# Shaping an antibody against a Mucilaginibacter anti-sigma B factor antagonist

This site on the anti-sigma B factor antagonist from Mucilaginibacter mixes charged and amide side chains with aromatic and aliphatic ones. A binder, here an antibody Fv, must cover the greasy patches while offering partners to the polar groups it takes out of water. All structures and outcomes below are computed predictions, untested by experiment.

Target: MINIYKEDDANLLLNLDIQDANMGHADEFKAELTRLFDTHQRKKLILNFAHVQYIDSSFLGALVSVLKYVISFKSDIVLVGLRKDIHNLFALIRLDKVFKIYENFNEALA

Starting Fv: VH: QVQLQESGPGLVKPSQTLSLTCSFSGFSLTTYSNAVGWIRQPSGKGLEWLAHINYYDRKNYNPSLKSRLTISKDTSKNQVSLKITSVTAADTAVYFCAHVKNLDTVFDYWGQGTLVTVSS VL: DIQMTQSTSSLSASVGDRVTITCRASQSVKIALNWYQQKPGKAVKLLIYYINSLQSGVPSRFSGSGSGTDYTLTISSLQQEDFATYFCQQSLRNPFTFGQGTKLEIK

The predicted pose of the binder on its target:
Amino acid sequence: MINIYKEDDANLLLNLDIQDANMGHADEFKAELTRLFDTHQRKKLILNFAHVQYIDSSFLGALVSVLKYVISFKSDIVLVGLRKDIHNLFALIRLDKVFKIYENFNEALA
Amino acid sequence: QVQLQESGPGLVKPSQTLSLTCSFSGFSLTTYSNAVGWIRQPSGKGLEWLAHINYYDRKNYNPSLKSRLTISKDTSKNQVSLKITSVTAADTAVYFCAHVKNLDTVFDYWGQGTLVTVSS
Amino acid sequence: DIQMTQSTSSLSASVGDRVTITCRASQSVKIALNWYQQKPGKAVKLLIYYINSLQSGVPSRFSGSGSGTDYTLTISSLQQEDFATYFCQQSLRNPFTFGQGTKLEIK
Repeated sequence: MINIYKEDDANLLLNLDIQDANMGHADEFKAELTRLFDTHQRKKLILNFAHVQYIDSSFLGALVSVLKYVISFKSDIVLVGLRKDIHNLFALIRLDKVFKIYENFNEALA
Repeated sequence: QVQLQESGPGLVKPSQTLSLTCSFSGFSLTTYSNAVGWIRQPSGKGLEWLAHINYYDRKNYNPSLKSRLTISKDTSKNQVSLKITSVTAADTAVYFCAHVKNLDTVFDYWGQGTLVTVSS
Repeated sequence: DIQMTQSTSSLSASVGDRVTITCRASQSVKIALNWYQQKPGKAVKLLIYYINSLQSGVPSRFSGSGSGTDYTLTISSLQQEDFATYFCQQSLRNPFTFGQGTKLEIK
């Protein structure tokens, strides 16, 4: 469900290839994102949400769990491509204060 | 299969507004990760990015031309339009539309281009 | 604005040659450096994105390298169909600028 788009010395650029980011995907997402982090020199993760149309609390919990893990290694998760409604949900629950959010990969790299 | 095609007036008089349309197939601007951009090439010269518009209507313009450019989309027709106001001879070029790769400003599929000449 | 400079405007080579085309950015573009091919009467074609990633359908004889401000496109064994104009482009910062182009002519 997570595909590597590009990697440089400091960043791992990832596409999340699901539309429905729900409880059914949460555990697999957490495991796969953690594995990619651990096997790619613990680089900063830039995760593209452009395909995601729906997100629930279980998936958000998985995402926050991975963020806590990567921060413990002085790394980060940056989000790109959030649809307006999903970005508004992040703002409502204050996750826009927790994650760095950009429109696209080039803005996150700049 | 991603395909794009430009259409335009061919000839425009100075001071008028140039209107261009990009018709595309193989993707939609109602779905994720898609955007369309405009690039131009004056005769015998290099490429100049003009603008692009994405699936949720975010627009980016080249700052040197921003005051004269308007980009818009019609998602029901799979079309993107570009208007350039107050044209001069410097706007004479081949105009291309192109698909933007993965929400980056990398142009992976291009149309064949349409020549626009600004002449009285 | 980030200026992209291709110092060689025209280059001649023979079929089978290894050809290198260079591009310099006025400031670092990190990995956001892309290469395009333009042939007369044909659509512009993306060859390489983000320094060294090959676009789908592009022959493996094309490769890219570089970092910071200095980048190269290499054709390992030149073919007749490779005569074209080649442009670099930075995709890091607006305005997303192109180099002036390098015309590759086959002897």

Numbering runs sequentially along each chain. H: and L: mark the binder's heavy and light chains, and residues without a prefix belong to the target. Each step alters the template, meaning the best design so far.

## Step 1: H:T105->S

Q: What does H:T105->S do in CDR-H3?

A: It is predicted to impair binding. Threonine only grazes N106, and serine merely lacks its methyl group. The variant cannot be placed reliably on the target, so contacts offer no explanation.

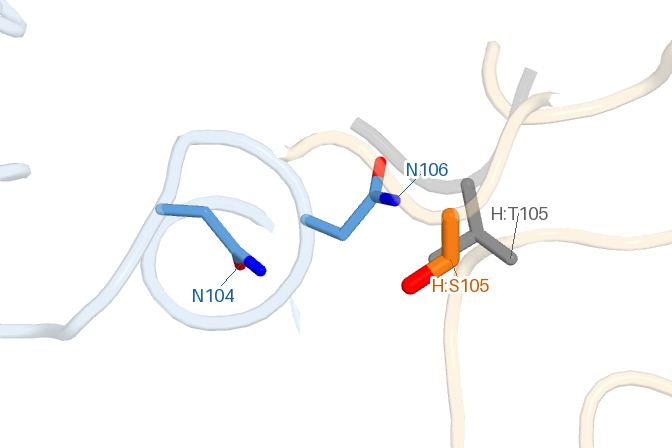
H:T105->S beside N104 and N106, with the old side chain gray, the new one orange and target residues blue. Only one of the repeated predictions is pictured each time, with dashes for its possible hydrogen bonds; only those that persist from model to model count as bonds in the text.

## Step 2: H:N102->W/L:F96->H

Q: How does H:N102->W/L:F96->H fare?

A: The variant is a poorer predicted binder, with an uncertain pose. H:N102 rests against Y5 and hydrogen-bonds to N15 and N48, while L:F96 brushes N106. Tryptophan probably cannot reproduce the amide's bonds, though either swap could be responsible.

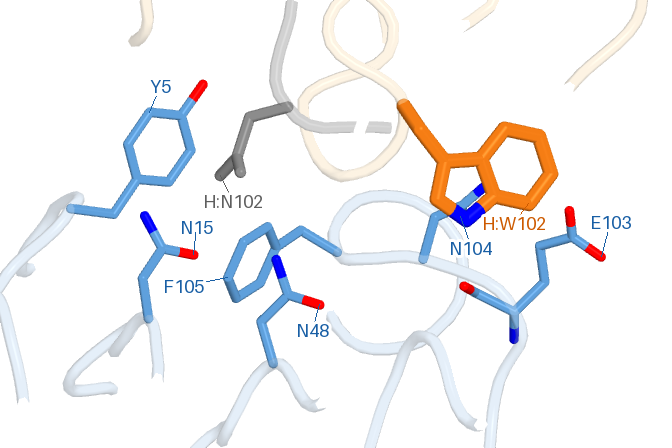
H:N102->W overlaid on the template's pose, near Y5, N15 and N48.

## Step 3: H:T105->W

Q: What follows from H:T105->W?

A: The swap is predicted to destabilize the complex. An indole may be too bulky where threonine skims N106, but no dependable pose confirms this.

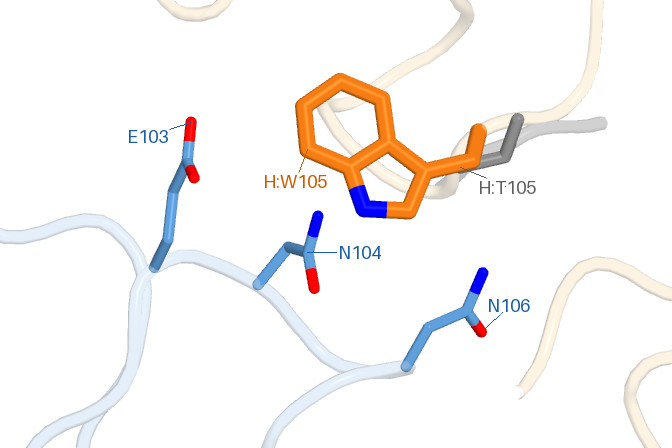
H:T105->W with E103, N104 and N106.

## Step 4: L:Y49->D/L:S53->W

Q: What happens with L:Y49->D/L:S53->W?

A: This Fv is predicted to bind more weakly. Framework residue L:Y49 lies against Y5, and L:S53 in CDR-L2 hydrogen-bonds to K6. The new contacts are unresolved, and losing either the ring or the small hydroxyl could matter.

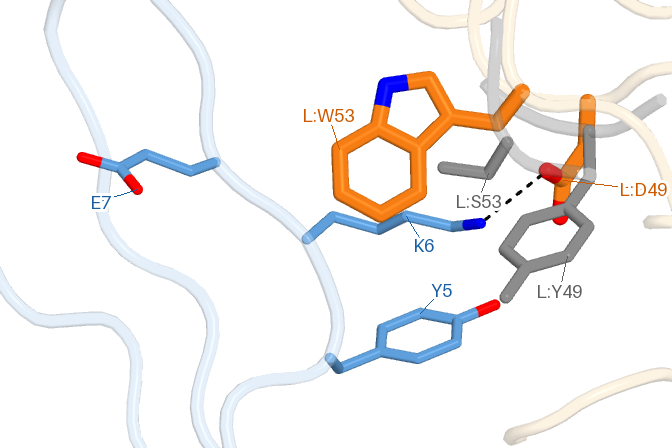
L:Y49->D/L:S53->W beside Y5, K6 and E7.

## Step 5: H:Y32->H/L:L92->A

Q: How does H:Y32->H/L:L92->A compare with the template?

A: It is a poorer predicted binder. H:Y32 leans on H51, and L:L92 covers L109 and A110. Both replacements are smaller, suggesting lost packing, although their placement is uncertain.

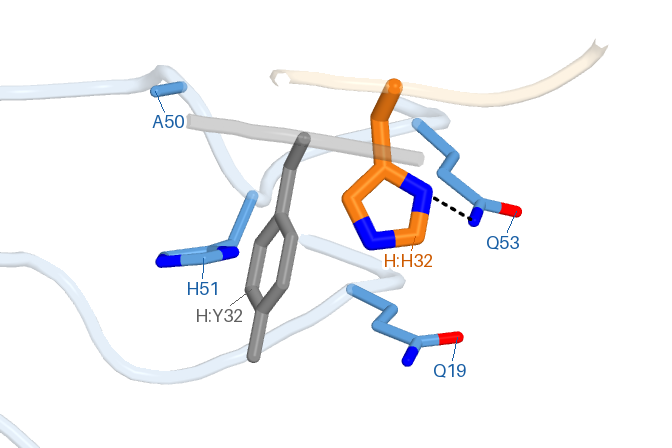
H:Y32->H near A50, H51 and Q53.

## Step 6: L:K30->M

Q: What does L:K30->M do in CDR-L1?

A: It is predicted to impair binding, and the pose is unsettled. Lysine donates a hydrogen bond to the L109 backbone. Methionine has similar reach but no side-chain donor, a plausible cause.

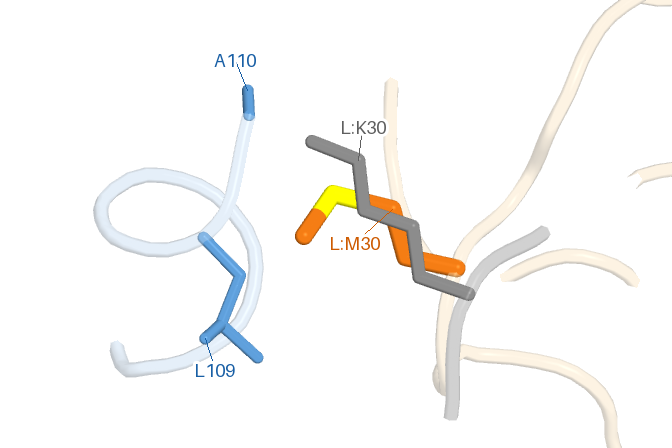
L:K30->M beside L109 and A110.

## Step 7: L:K30->F

Q: What about an aromatic ring there, L:K30->F?

A: The variant is predicted to bind more weakly. Its contacts are unclear, but phenylalanine also cannot donate to the L109 backbone, so both swaps suggest that this bond matters.

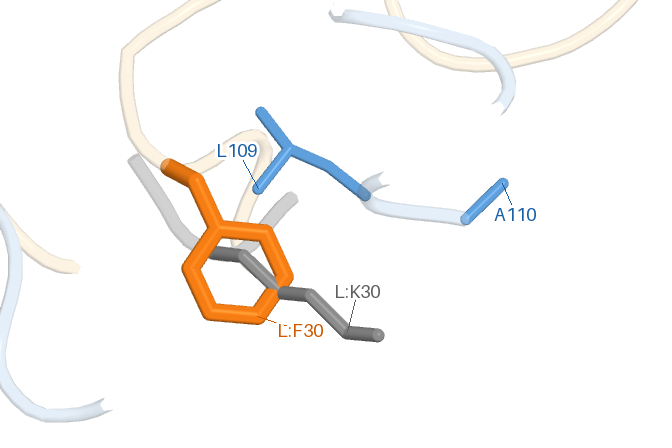
L:K30->F beside L109 and A110.

## Step 8: L:I31->Y

Q: Where does L:I31->Y lead?

A: It gives a poorer predicted binder. Isoleucine nestles against D8 and L109. The longer tyrosine may not fit there, though the model gives it no firm position.

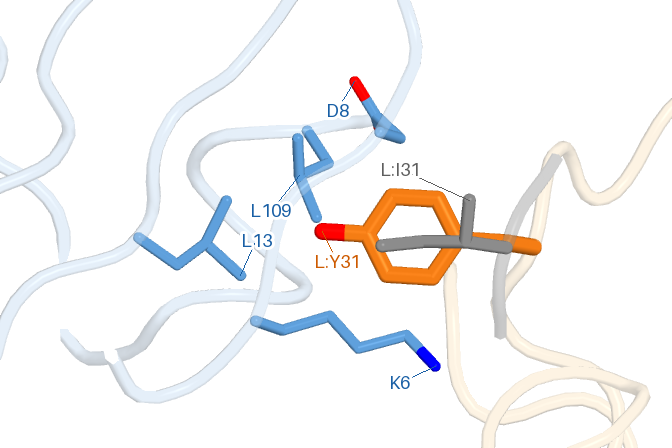
L:I31->Y among K6, D8, L13 and L109.

## Step 9: H:Y32->D/H:D104->P

Q: What is the effect of H:Y32->D/H:D104->P?

A: The pair is predicted to destabilize the complex, leaving no trustworthy pose. H:Y32 meets H51, while H:D104 hydrogen-bonds to Y5 and touches F105. Losing the ring could be costly, as could proline's constraint on CDR-H3.

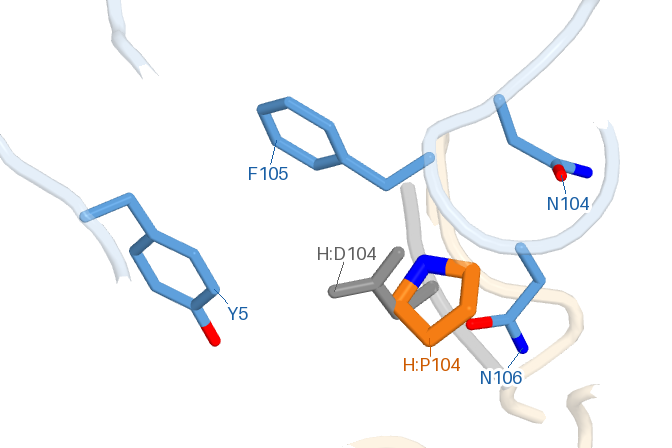
H:D104->P with Y5, N104, F105 and N106.

## Step 10: H:N54->S/H:T105->R

Q: How does the Fv respond to H:N54->S/H:T105->R?

A: It is predicted to bind more weakly, so the starting design remains the template. H:N54 has only glancing contact with E103, as does H:T105 with N106. With the variant's placement in doubt, the cause is unclear.

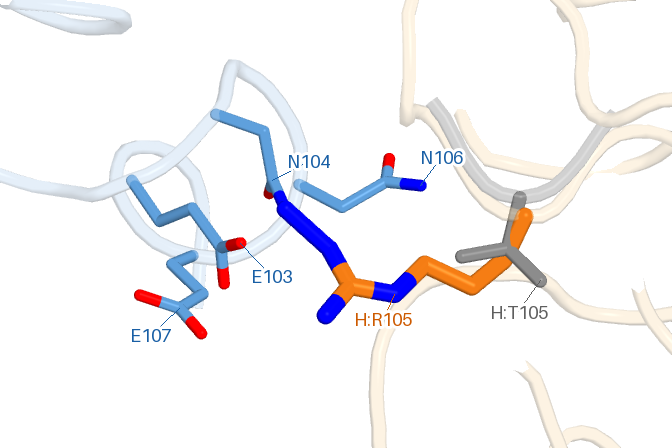
H:T105->R near E103, N104, N106 and E107.

## Step 11: H:V100->R/H:D104->I

Q: What comes of H:V100->R/H:D104->I?

A: The pair is predicted to improve binding and enters the template. Valine has no lasting target contact, whereas arginine forms a salt bridge with E103. Isoleucine gives up aspartate's hydrogen bond to Y5 but stays against F105. Charge pairing and a greasier neighbor for that ring may both help, though neither swap is tested alone.

Nearby, H:L103 gains a backbone-to-backbone hydrogen bond with F105, and H:Y32 engages G81. The hydrogen bonds from H:S33 to H51 and H:Y56 to E103 disappear, along with H:Y55's packing against R83.

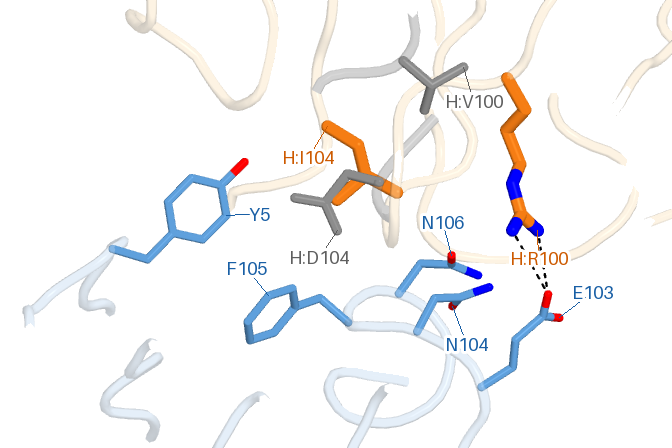
H:V100->R/H:D104->I with Y5, E103 and F105.

## Step 12: L:S91->Y/L:F96->T

Q: What does L:S91->Y/L:F96->T do in CDR-L3?

A: It makes a far poorer predicted binder, with no reliable pose. Both original residues lightly touch N106. Tyrosine might crowd that spot, or losing phenylalanine might leave the loop less supported.

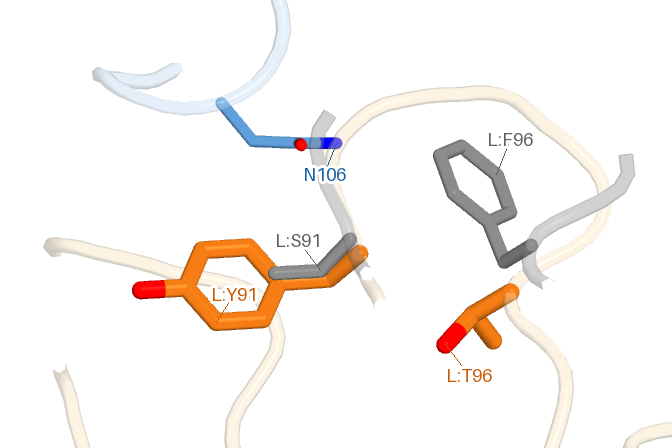
L:S91->Y/L:F96->T around N106.

## Step 13: H:Y56->N/L:R93->E

Q: How does H:Y56->N/L:R93->E turn out?

A: It is predicted to impair binding severely. H:Y56 grazes E103, and L:R93 rests on A110. Reversing a charge may be unfavorable at a site bearing acidic residues, but the new contacts cannot be established.

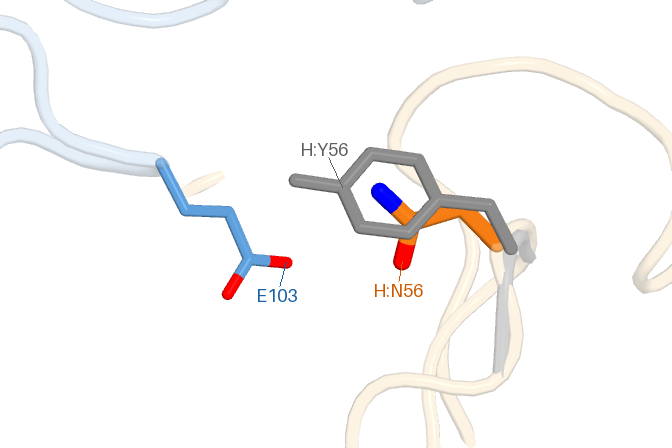
H:Y56->N overlaid on the template's pose, beside E103.

## Step 14: L:S91->D/L:N94->L

Q: What results from L:S91->D/L:N94->L?

A: The variant is a better predicted binder and becomes the template. Where serine hardly reaches N106, L:D91 hydrogen-bonds to it through both backbone and side chain. A carboxylate suits an amide's donor group, making this the likelier contributor. Neither L:N94 nor its replacement holds a target contact, though an indirect effect is possible.

Meanwhile, H:T105 settles against N106, and L:Y50 trades packing with L109 for L13 and N106.

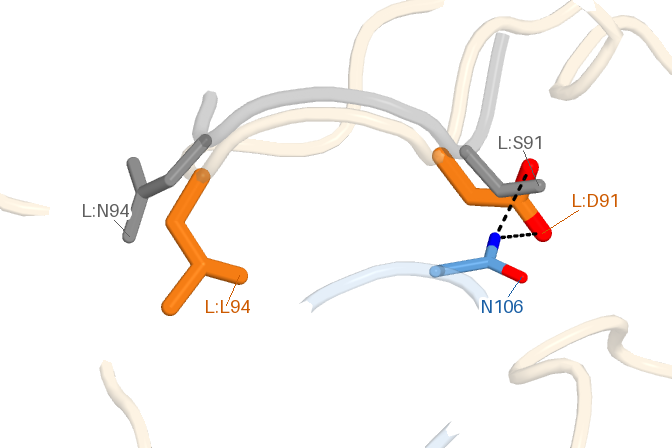
L:S91->D/L:N94->L with N106.

## Step 15: H:T105->S

Q: What does H:T105->S do on the current template?

A: The Fv is predicted to bind far more tightly, and the swap is kept. Threonine here packs against N106 and hydrogen-bonds to it. Serine retains the packing but bonds to N104 instead. The H:N102 backbone also gains a bond to N104, while L:Y50 stops packing against N106.

The same swap is unfavorable in step 1. The intervening changes may seat the loop so that shedding a methyl group now lets the hydroxyl turn toward N104.

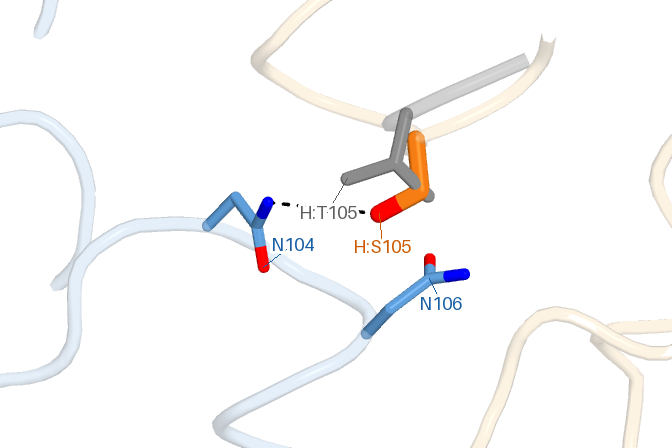
H:T105->S with N104 and N106.

## Step 16: H:Y32->G

Q: What happens in CDR-H1 with H:Y32->G?

A: The swap is predicted to destabilize the complex greatly. Tyrosine now covers A50 and G81 and hydrogen-bonds to the E103 backbone, whereas glycine keeps no stable contact. The bond from H:S105 to N104 also vanishes, suggesting that the ring helps hold the wider interface in place.

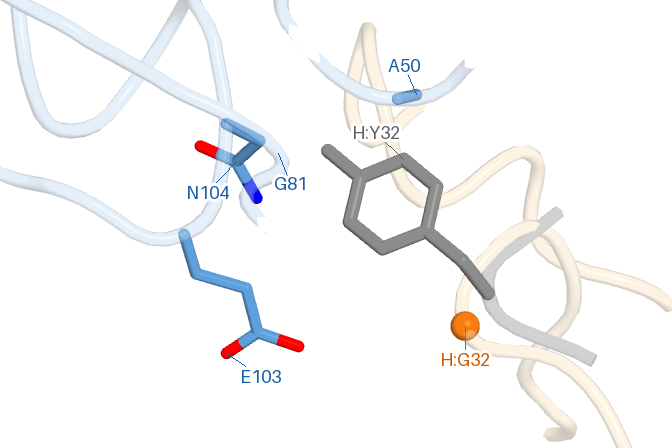
H:Y32->G near A50, G81, E103 and N104.

## Step 17: H:Y32->K/L:A32->S

Q: How does H:Y32->K/L:A32->S fare?

A: It is a much poorer predicted binder, and its pose is uncertain. Lysine probably cannot replace the flat ring over A50 and G81. L:A32 only skims N106, but its swap may contribute too.

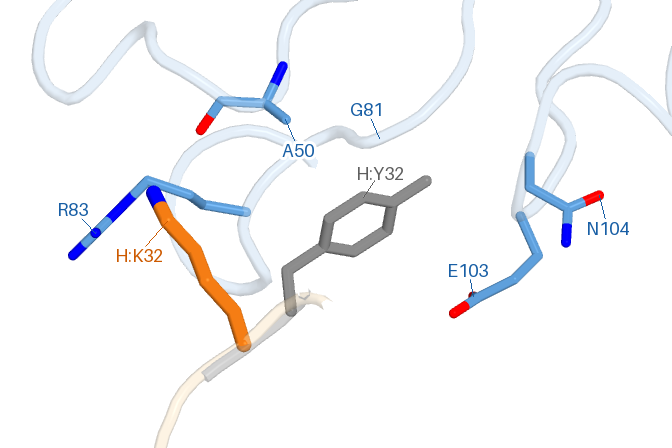
H:Y32->K overlaid on the template's pose, near A50, G81 and E103.

## What this target wants from a binder

The best design comes from step 15 and carries H:V100->R/H:D104->I/H:T105->S/L:S91->D/L:N94->L. It is a far better predicted binder than the start, with a confidently modelled interface.

Final Fv: VH: QVQLQESGPGLVKPSQTLSLTCSFSGFSLTTYSNAVGWIRQPSGKGLEWLAHINYYDRKNYNPSLKSRLTISKDTSKNQVSLKITSVTAADTAVYFCAHRKNLISVFDYWGQGTLVTVSS VL: DIQMTQSTSSLSASVGDRVTITCRASQSVKIALNWYQQKPGKAVKLLIYYINSLQSGVPSRFSGSGSGTDYTLTISSLQQEDFATYFCQQDLRLPFTFGQGTKLEIK

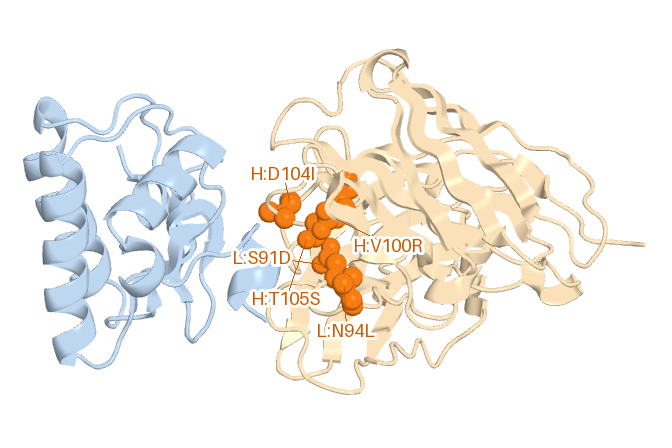
The final complex, with the target pale blue, the binder pale orange and side chains that differ from the start as orange spheres.

The predictions favor hydrogen-bond partners along the target's E103 to N106 stretch: an amide at H:N102, a small hydroxyl at H:S105 once the other swaps are present, and a carboxylate at L:D91. Hydrophobic H:L103 and H:I104 add backbone bonds while resting on F105 and Y5, respectively. Positive charge at H:R58 pairs with E103 and E107. H:R100 is retained, although its salt bridge is not among the final contacts.

Around this center, the models favor tyrosine at H:Y32 over A50 and G81, a donor at L:K30 for the L109 backbone, and aliphatic packing from L:I31 and L:L92. L:Y50, L:N52 and L:S53 supply hydrogen bonds to K6.

They disfavor stripping the H:Y32 ring, making L:K30 nonpolar and, at least in the starting design, placing large aromatics at L:I31 or H:T105. A swap's predicted value can reverse when its neighbors change, so each belongs with the template on which it is judged.